The binder covers a mixed surface on YafO, an mRNA interferase from Pseudomonadaceae, where helices, strands and loops bring hydrophobic side chains together with acidic ones. It is a 63-residue minibinder that meets this surface mainly through its first helix, with help from the end of its third. Every complex described here is a computed model, and every binding outcome is a prediction drawn from those models, not a measurement.

Target sequence: MQYAKILVTPEFMELPTWYELFVDFYNFKVCGDHPAYWGRDATLYQKPLGKVQLTDSPAVLQRWEKISDPFYRKVKISEGEHDLWLLYAYDALTNCYLMLNVFGPNAHEHPKFQAYVRELQDKIVQPWIKGRYGAAFEPPEDYEP

Starting binder, the first running best: GKIDKERVYIFLRLTLMYIPKYMDPDSPDANELKALVDKIKEGITEKDVEKLKEKVREVKRKR

This is the structural model for those sequences.
Amino acid sequence: MQYAKILVTPEFMELPTWYELFVDFYNFKVCGDHPAYWGRDATLYQKPLGKVQLTDSPAVLQRWEKISDPFYRKVKISEGEHDLWLLYAYDALTNCYLMLNVFGPNAHEHPKFQAYVRELQDKIVQPWIKGRYGAAFEPPEDYEP
Amino acid sequence: GKIDKERVYIFLRLTLMYIPKYMDPDSPDANELKALVDKIKEGITEKDVEKLKEKVREVKRKR
Repeated sequence: MQYAKILVTPEFMELPTWYELFVDFYNFKVCGDHPAYWGRDATLYQKPLGKVQLTDSPAVLQRWEKISDPFYRKVKISEGEHDLWLLYAYDALTNCYLMLNVFGPNAHEHPKFQAYVRELQDKIVQPWIKGRYGAAFEPPEDYEP
Repeated sequence: GKIDKERVYIFLRLTLMYIPKYMDPDSPDANELKALVDKIKEGITEKDVEKLKEKVREVKRKR
């Protein structure tokens, strides 16, 4: 298992730019190429979830251009309107990532985050870890818009 | 599919985030996408959201 496998949920594929996010995530996790417009990648305390900091703010993106280590590319509390998380799960036993959603705005302080994550864990992530979805989350090989 | 307001706002933000990556930000297509995003921010309708989705697909096909 030298290379990670990147999977997607149907809900993730409803995002208008899901494929571009998927390609960038693949390049990040498989090839080690951190996209320039992506911020900090971190695990969440609710295992096995992780998140990548995203933003639609040109000012934040300009600030991040001056930060060479993506670990420090974050948003400020005052920038909550532009605070978005790319949510994923990672299964270390199979070396698979499952792309779940983009959550926000105000992701750090969103009042519904805990309830959303509990539902996501119960209905998607834990059953997926247990193998109950089989190949259902394989991305289409020949996706065209 | 019915799209809730929070989901629509995520669509708008992702659209704005990807414009400079995939097109000339001063092009007519980029300006049309920005205008659709601005219109939807003023009042969400299913018609305008579907129009945004179709415009995004159209721009992707030109690449």

Can Arg7Glu/Met17Tyr/Lys60Arg be regarded as beneficial for engaging the target? No, it is predicted to be detrimental, and the variant finds no reliable pose. In the starting binder, Arg7 forms a salt bridge with the target's Glu14, Met17 rests against its Tyr37 and Leu54, and Lys60 pairs with its Glu20. Reversing a charge beside Glu14 is a plausible culprit, but three simultaneous substitutions leave the blame unassigned.

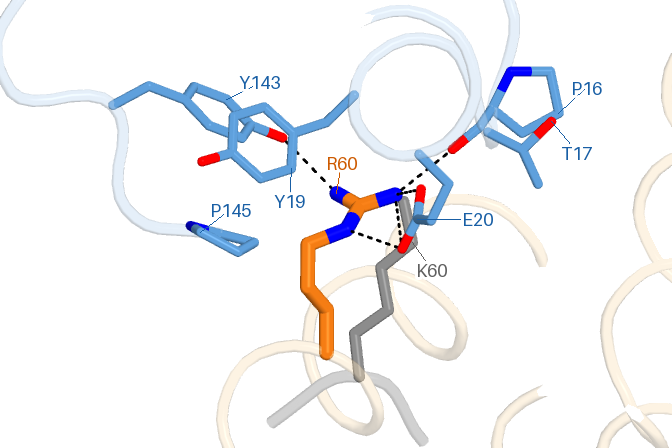
Lys60Arg near the target's Pro16, Glu20 and Pro145, with the old side chain gray, the new one orange and target residues blue. These views use one predicted model apiece and draw its polar contacts as dashes; the text follows the consensus of the predictions, so the two can differ.

Is Arg63Gln likely to make the binder stickier? No, predicted binding is about the same, so the running best stands. Arg63, at the binder's tail, forms a salt bridge with the target's Glu20, while glutamine makes no lasting contact. An exposed ion pair on a flexible terminus may simply be worth little.

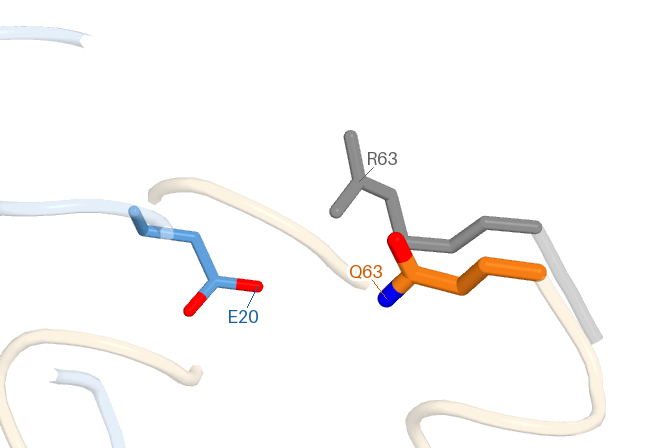
Arg63Gln beside the target's Glu20.

If the running best acquires Phe11Ile, which way would binding move? Upward, the model predicts, and this variant becomes the running best. Phe11, on the first helix, lies against the target's Glu14, Leu15 and Pro16, whereas isoleucine touches only Pro16. Lost contacts do not explain a gain, though a smaller hydrophobic side chain might let the helix settle more comfortably.

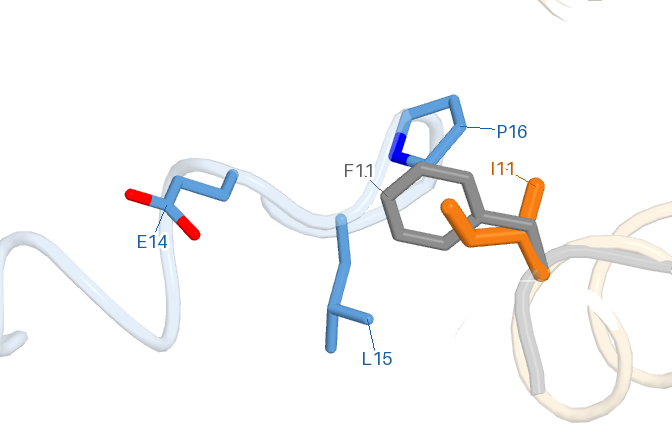
Phe11Ile with the target's Glu14, Leu15 and Pro16.

Does Arg7Ile improve complementarity at the interface? No, predicted binding worsens sharply, with no dependable pose. The binder's Arg7 hydrogen-bonds to the target's Asn101 and the backbone of its Glu11, while leaning on its Leu15. Isoleucine keeps some hydrophobic character but has neither the reach nor the hydrogen-bond donors, which probably accounts for the loss.

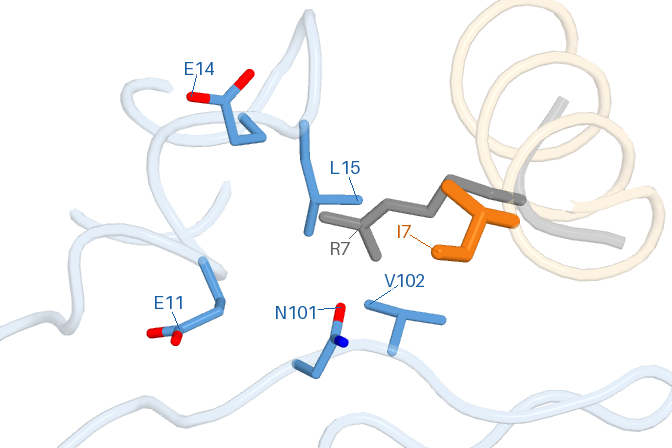
Arg7Ile with the target's Glu11, Leu15 and Asn101.

Can Ile10Ala/Tyr18His be counted as beneficial? No, it is computed to be detrimental, and the pose becomes uncertain. The binder's Ile10 covers the target's Val102 and Gly104. Its Tyr18 sits among the target's Thr17, Glu20, Leu21 and Tyr37, hydrogen-bonding to Asp24 and Tyr37. Both replacements are smaller, so either could leave a gap.

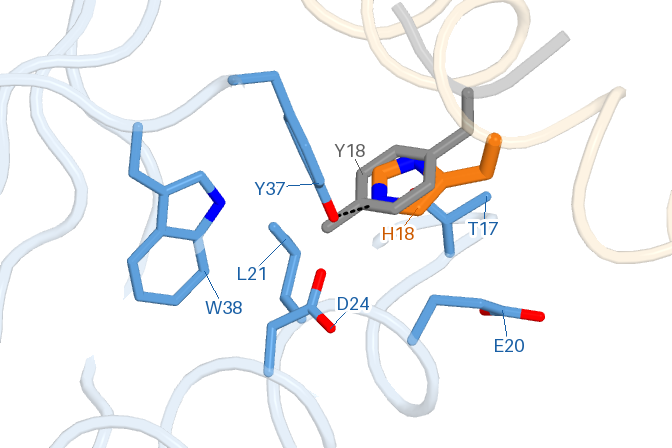
Tyr18His among the target's Thr17, Glu20, Leu21, Asp24 and Tyr37.

Is Tyr18Leu likely to make the binder stickier? No, it is predicted to be less sticky, again without a trustworthy pose. Here the binder's position 18 changes alone. Leucine is hydrophobic but lacks the flat ring and the hydroxyl that reaches the target's Asp24 and Tyr37, suggesting that this partly polar site wants more than grease.

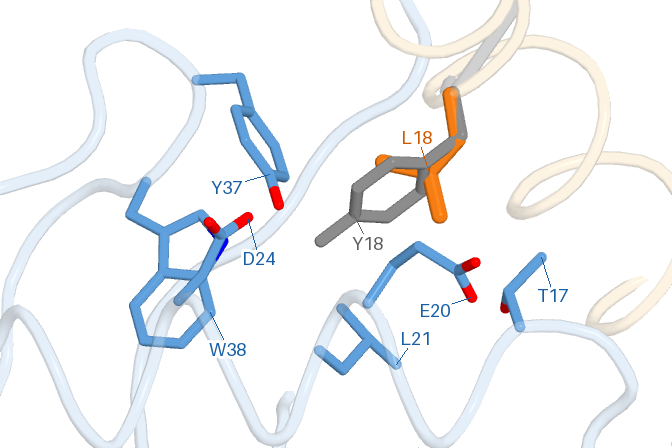
Tyr18Leu with the target's Leu21, Asp24, Tyr37 and Trp38.

Suppose the running best gains Glu6Arg/Arg63Ile: where would binding go? Downward, most likely, and the model cannot place the binder with confidence. The binder's Glu6 only grazes the target's His110, and its Arg63 pairs with the target's Glu20. Since losing that pair made little difference earlier, suspicion falls on the charge reversal at position 6, although this variant does not isolate it.

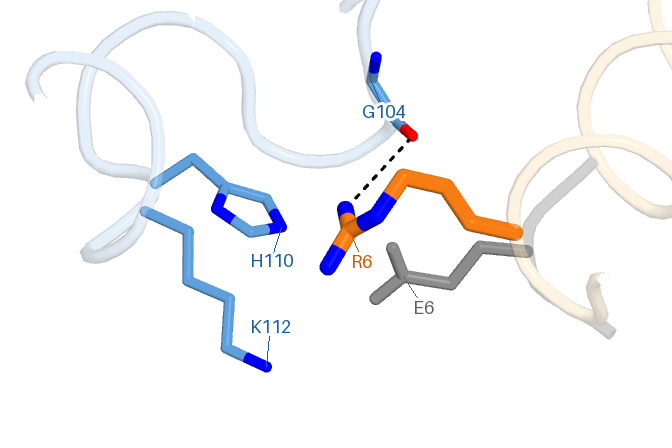
Glu6Arg near the target's Gly104, His110 and Lys112.

Does Leu14Tyr give a better fit to the target? No, modelled binding becomes much worse and no clear pose emerges. Leu14, midway along the binder's first helix, nestles against the target's Leu15 and Val102. A larger, rigid ring tipped with a hydroxyl probably cannot be accommodated in that hydrophobic spot.

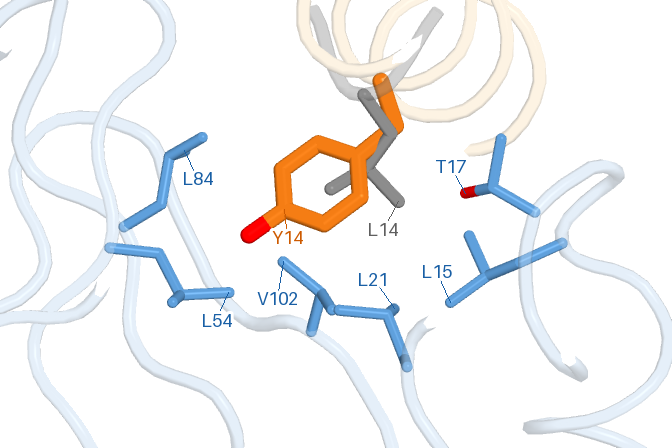
Leu14Tyr with the target's Leu15, Leu21, Leu84 and Val102.

Can Ile10Val/Lys21Met/Tyr22Trp be regarded as beneficial? Yes, the predicted benefit is large, and all three substitutions pass into the running best. The binder's Val10 still covers the target's Val102 and Gly104. Met21 keeps lysine's packing against the target's Tyr37 but gives up its hydrogen bond there and its salt bridge to Asp24. Trp22, like tyrosine, touches and hydrogen-bonds to the target's Glu20, and its broader ring also reaches Thr17. That added coverage is an appealing explanation, but the credit belongs to the set.

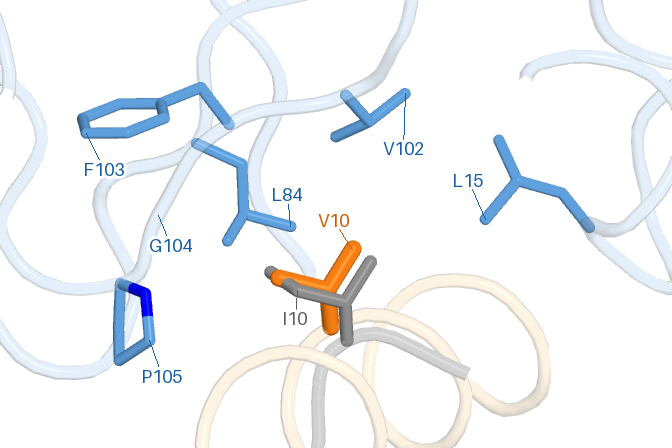
Ile10Val with the target's Val102 and Gly104.

Is Arg13Ile likely to make this binder stickier? No, it is predicted to be far less sticky, with no settled pose. The binder's Arg13 lies against the target's Leu84 and Asp56, forms a salt bridge with Asp56, and hydrogen-bonds to the backbone of Glu81. Isoleucine would leave these polar groups without their partner, a plausible cost in this version of the binder.

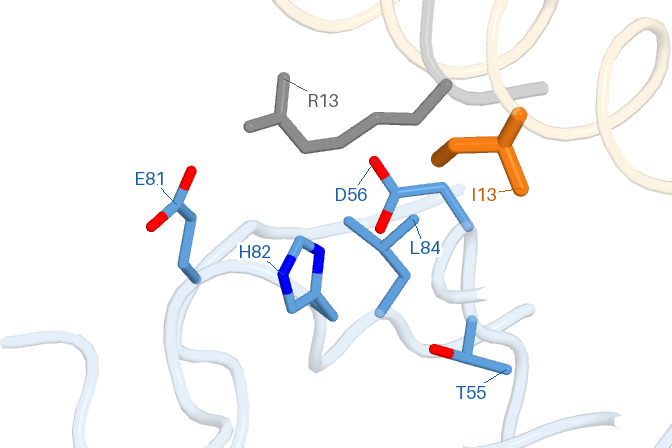
Arg13Ile with the target's Asp56, Glu81 and Leu84.

With Leu16Asn/Met21Lys added to the running best, which direction would binding take? Upward, by prediction, and both substitutions are kept. The binder's Leu16 hardly reaches the target's Asp56, but asparagine sits against it and makes a hydrogen bond, a natural match of amide to carboxylate. The restored Lys21 rests on the target's Tyr37 as methionine did, without regaining its salt bridge. The new hydrogen bond is the more visible gain, though either change may contribute.

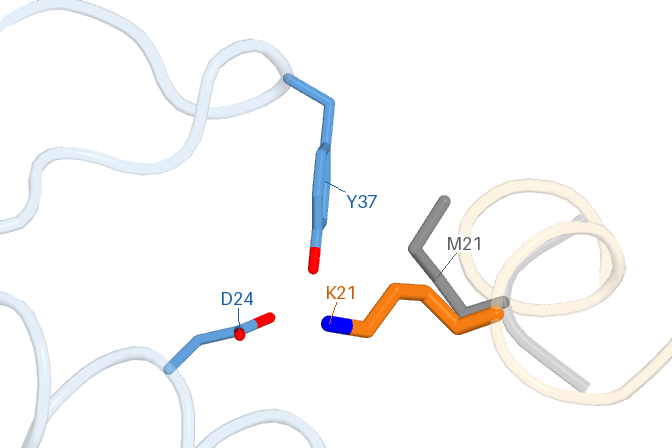
Met21Lys near the target's Asp24 and Tyr37.

Does Val10Ile/Asn16Leu improve complementarity? No, computed binding worsens, so Val10 and Asn16 stay. Isoleucine adds a contact with the target's Phe103, but leucine forfeits the hydrogen bond to its Asp56. The binder's Leu14 also loses touch with the target's Leu21. The result fits a useful role for Asn16, though extra bulk at position 10 could also be responsible.

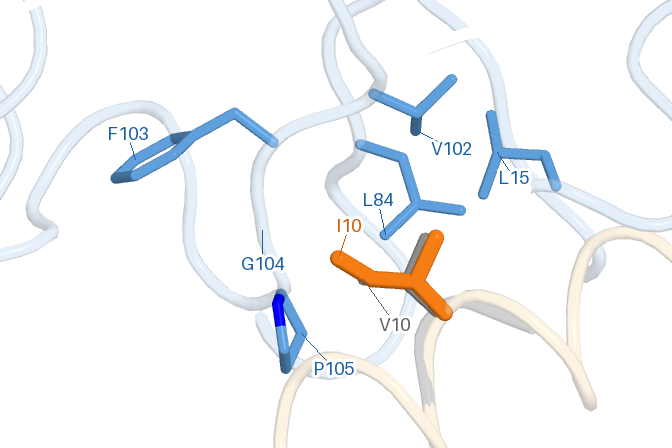
Val10Ile with the target's Val102, Phe103 and Gly104.

Can Arg13Ile be regarded as beneficial in the current running best? Yes, this time it is predicted to help, and it is carried forward. Isoleucine gives up arginine's salt bridges to the target's Asp56 and Glu81 but still lies against Asp56 and Leu84, and the binder's Val10 and Leu14 now reach Leu84 too. The only differences from the earlier attempt are the binder's Asn16 and Lys21. Perhaps Asn16 now satisfies Asp56, freeing position 13 to join a hydrophobic cluster. The same substitution can have opposite effects depending on its neighbours.

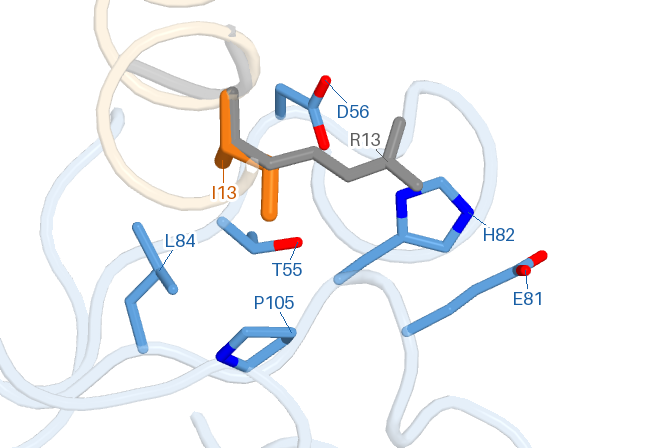
Arg13Ile with the target's Asp56, Glu81, Leu84 and Pro105.

Is Met17Glu/Lys53Leu likely to make the binder stickier? No, it is expected to be far less sticky, and its pose is unreliable. The binder's Met17 lies across the target's Tyr37, Leu54, Thr55 and Asp56, while Lys53, on the third helix, touches the target's Pro16. Burying a carboxylate close to Asp56 looks costly, but the two substitutions cannot be separated.

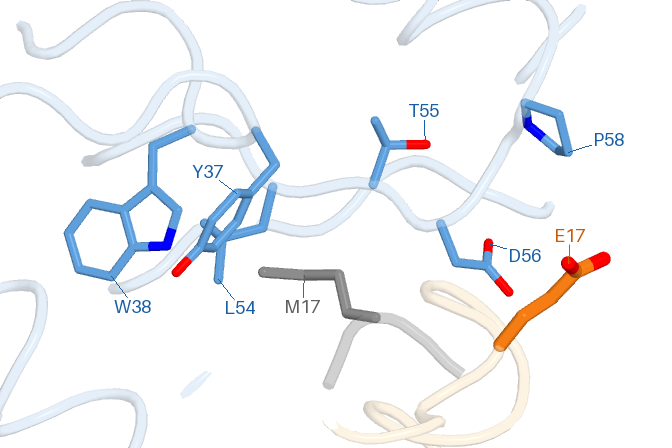
Met17Glu, laid onto the earlier design's pose, with the target's Tyr37, Leu54, Thr55 and Asp56.

If the running best takes on Glu6Leu, where would binding move? Steeply downward, the prediction says, leaving no convincing pose. In this running best, Glu6 rests against the target's Pro105 and His110 and hydrogen-bonds to the histidine. Leucine cannot make that bond, so an acidic partner for His110 appears to matter.

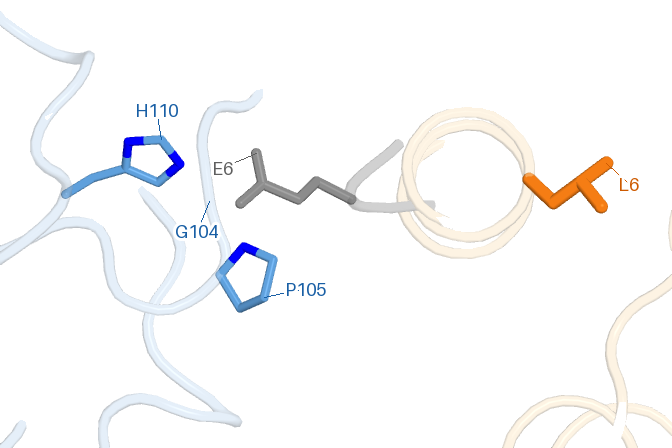
Glu6Leu, overlaid on the earlier design's pose, with the target's Pro105 and His110.

Does Lys21Ser improve the fit at the interface? No, predicted binding falls heavily, and the binder's placement becomes doubtful. Lysine and methionine at this binder position both lay a long chain against the target's Tyr37. Serine is probably too short to do so, and it is also less favourable in a helix.

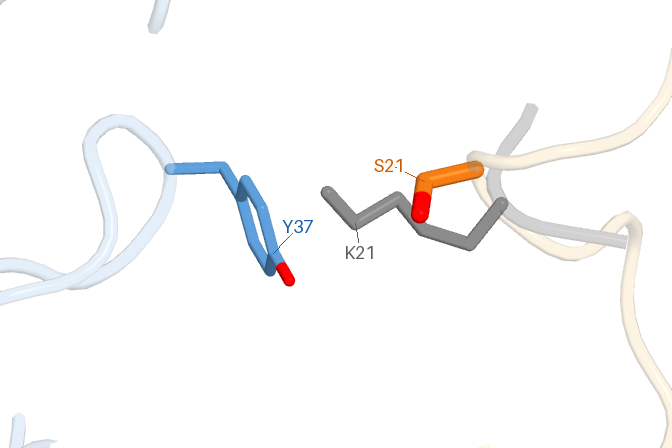
Lys21Ser, placed on the earlier design's pose, beside the target's Tyr37.

Can Ile13Leu/Lys60Arg be considered beneficial? No, it is predicted to be strongly detrimental, with no secure pose. The binder's Ile13 fits against the target's Asp56 and Leu84. Its Lys60 pairs with the target's Glu20, touches Pro145, and hydrogen-bonds to Tyr143 and the backbone of Pro16. Both substitutions preserve chemistry while altering shape, so one or both sites may be geometrically demanding.

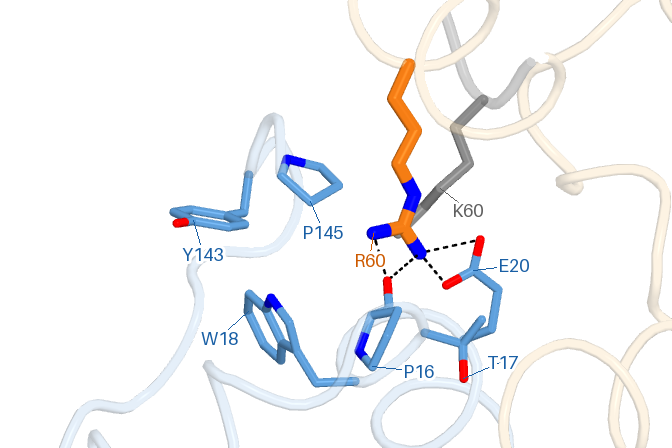
Lys60Arg with the target's Pro16, Glu20, Tyr143 and Pro145.

The best design overall carries Ile10Val/Phe11Ile/Arg13Ile/Leu16Asn/Tyr22Trp. Its interface is modelled with confidence, and it is predicted to bind far better than the starting binder.

Final sequence: GKIDKERVYVILILTNMYIPKWMDPDSPDANELKALVDKIKEGITEKDVEKLKEKVREVKRKR

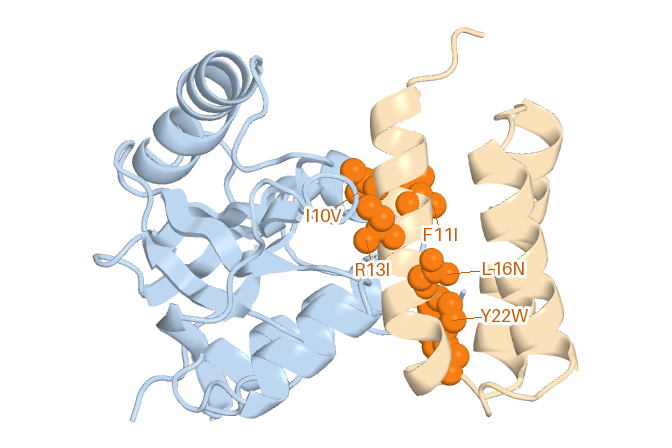
The whole final complex, with the target pale blue, the binder pale orange and side chains that differ from the start shown as orange spheres.

The predictions favor a first helix with compact hydrophobic side chains at its centre: Val10, Ile11, Ile13 and Leu14, covering the target's Leu15, Pro16, Leu84 and Val102. Ile13 is favored only in the design that also has Asn16, the hydrogen-bond partner of the target's Asp56, and Lys21. Farther along, the models prefer flexible Met17 and a long side chain at position 21 against the target's Tyr37, with aromatic Tyr18 and Trp22 near its Thr17 and Glu20.

Around that centre, they favor specific polar partners: Glu6 for the target's His110, Arg7 for its Asn101 and Glu11 backbone, and probably Lys60 for its Glu20, while the binder's Arg63 seems dispensable. They argue against a bulky ring at position 14, a short side chain at 21, and plain hydrophobic replacements at 6, 7 or 18. Less certainly, since these were tried only in combination, they also discourage reversed charges at 6 or 7, an acid at 17 and arginine at 60.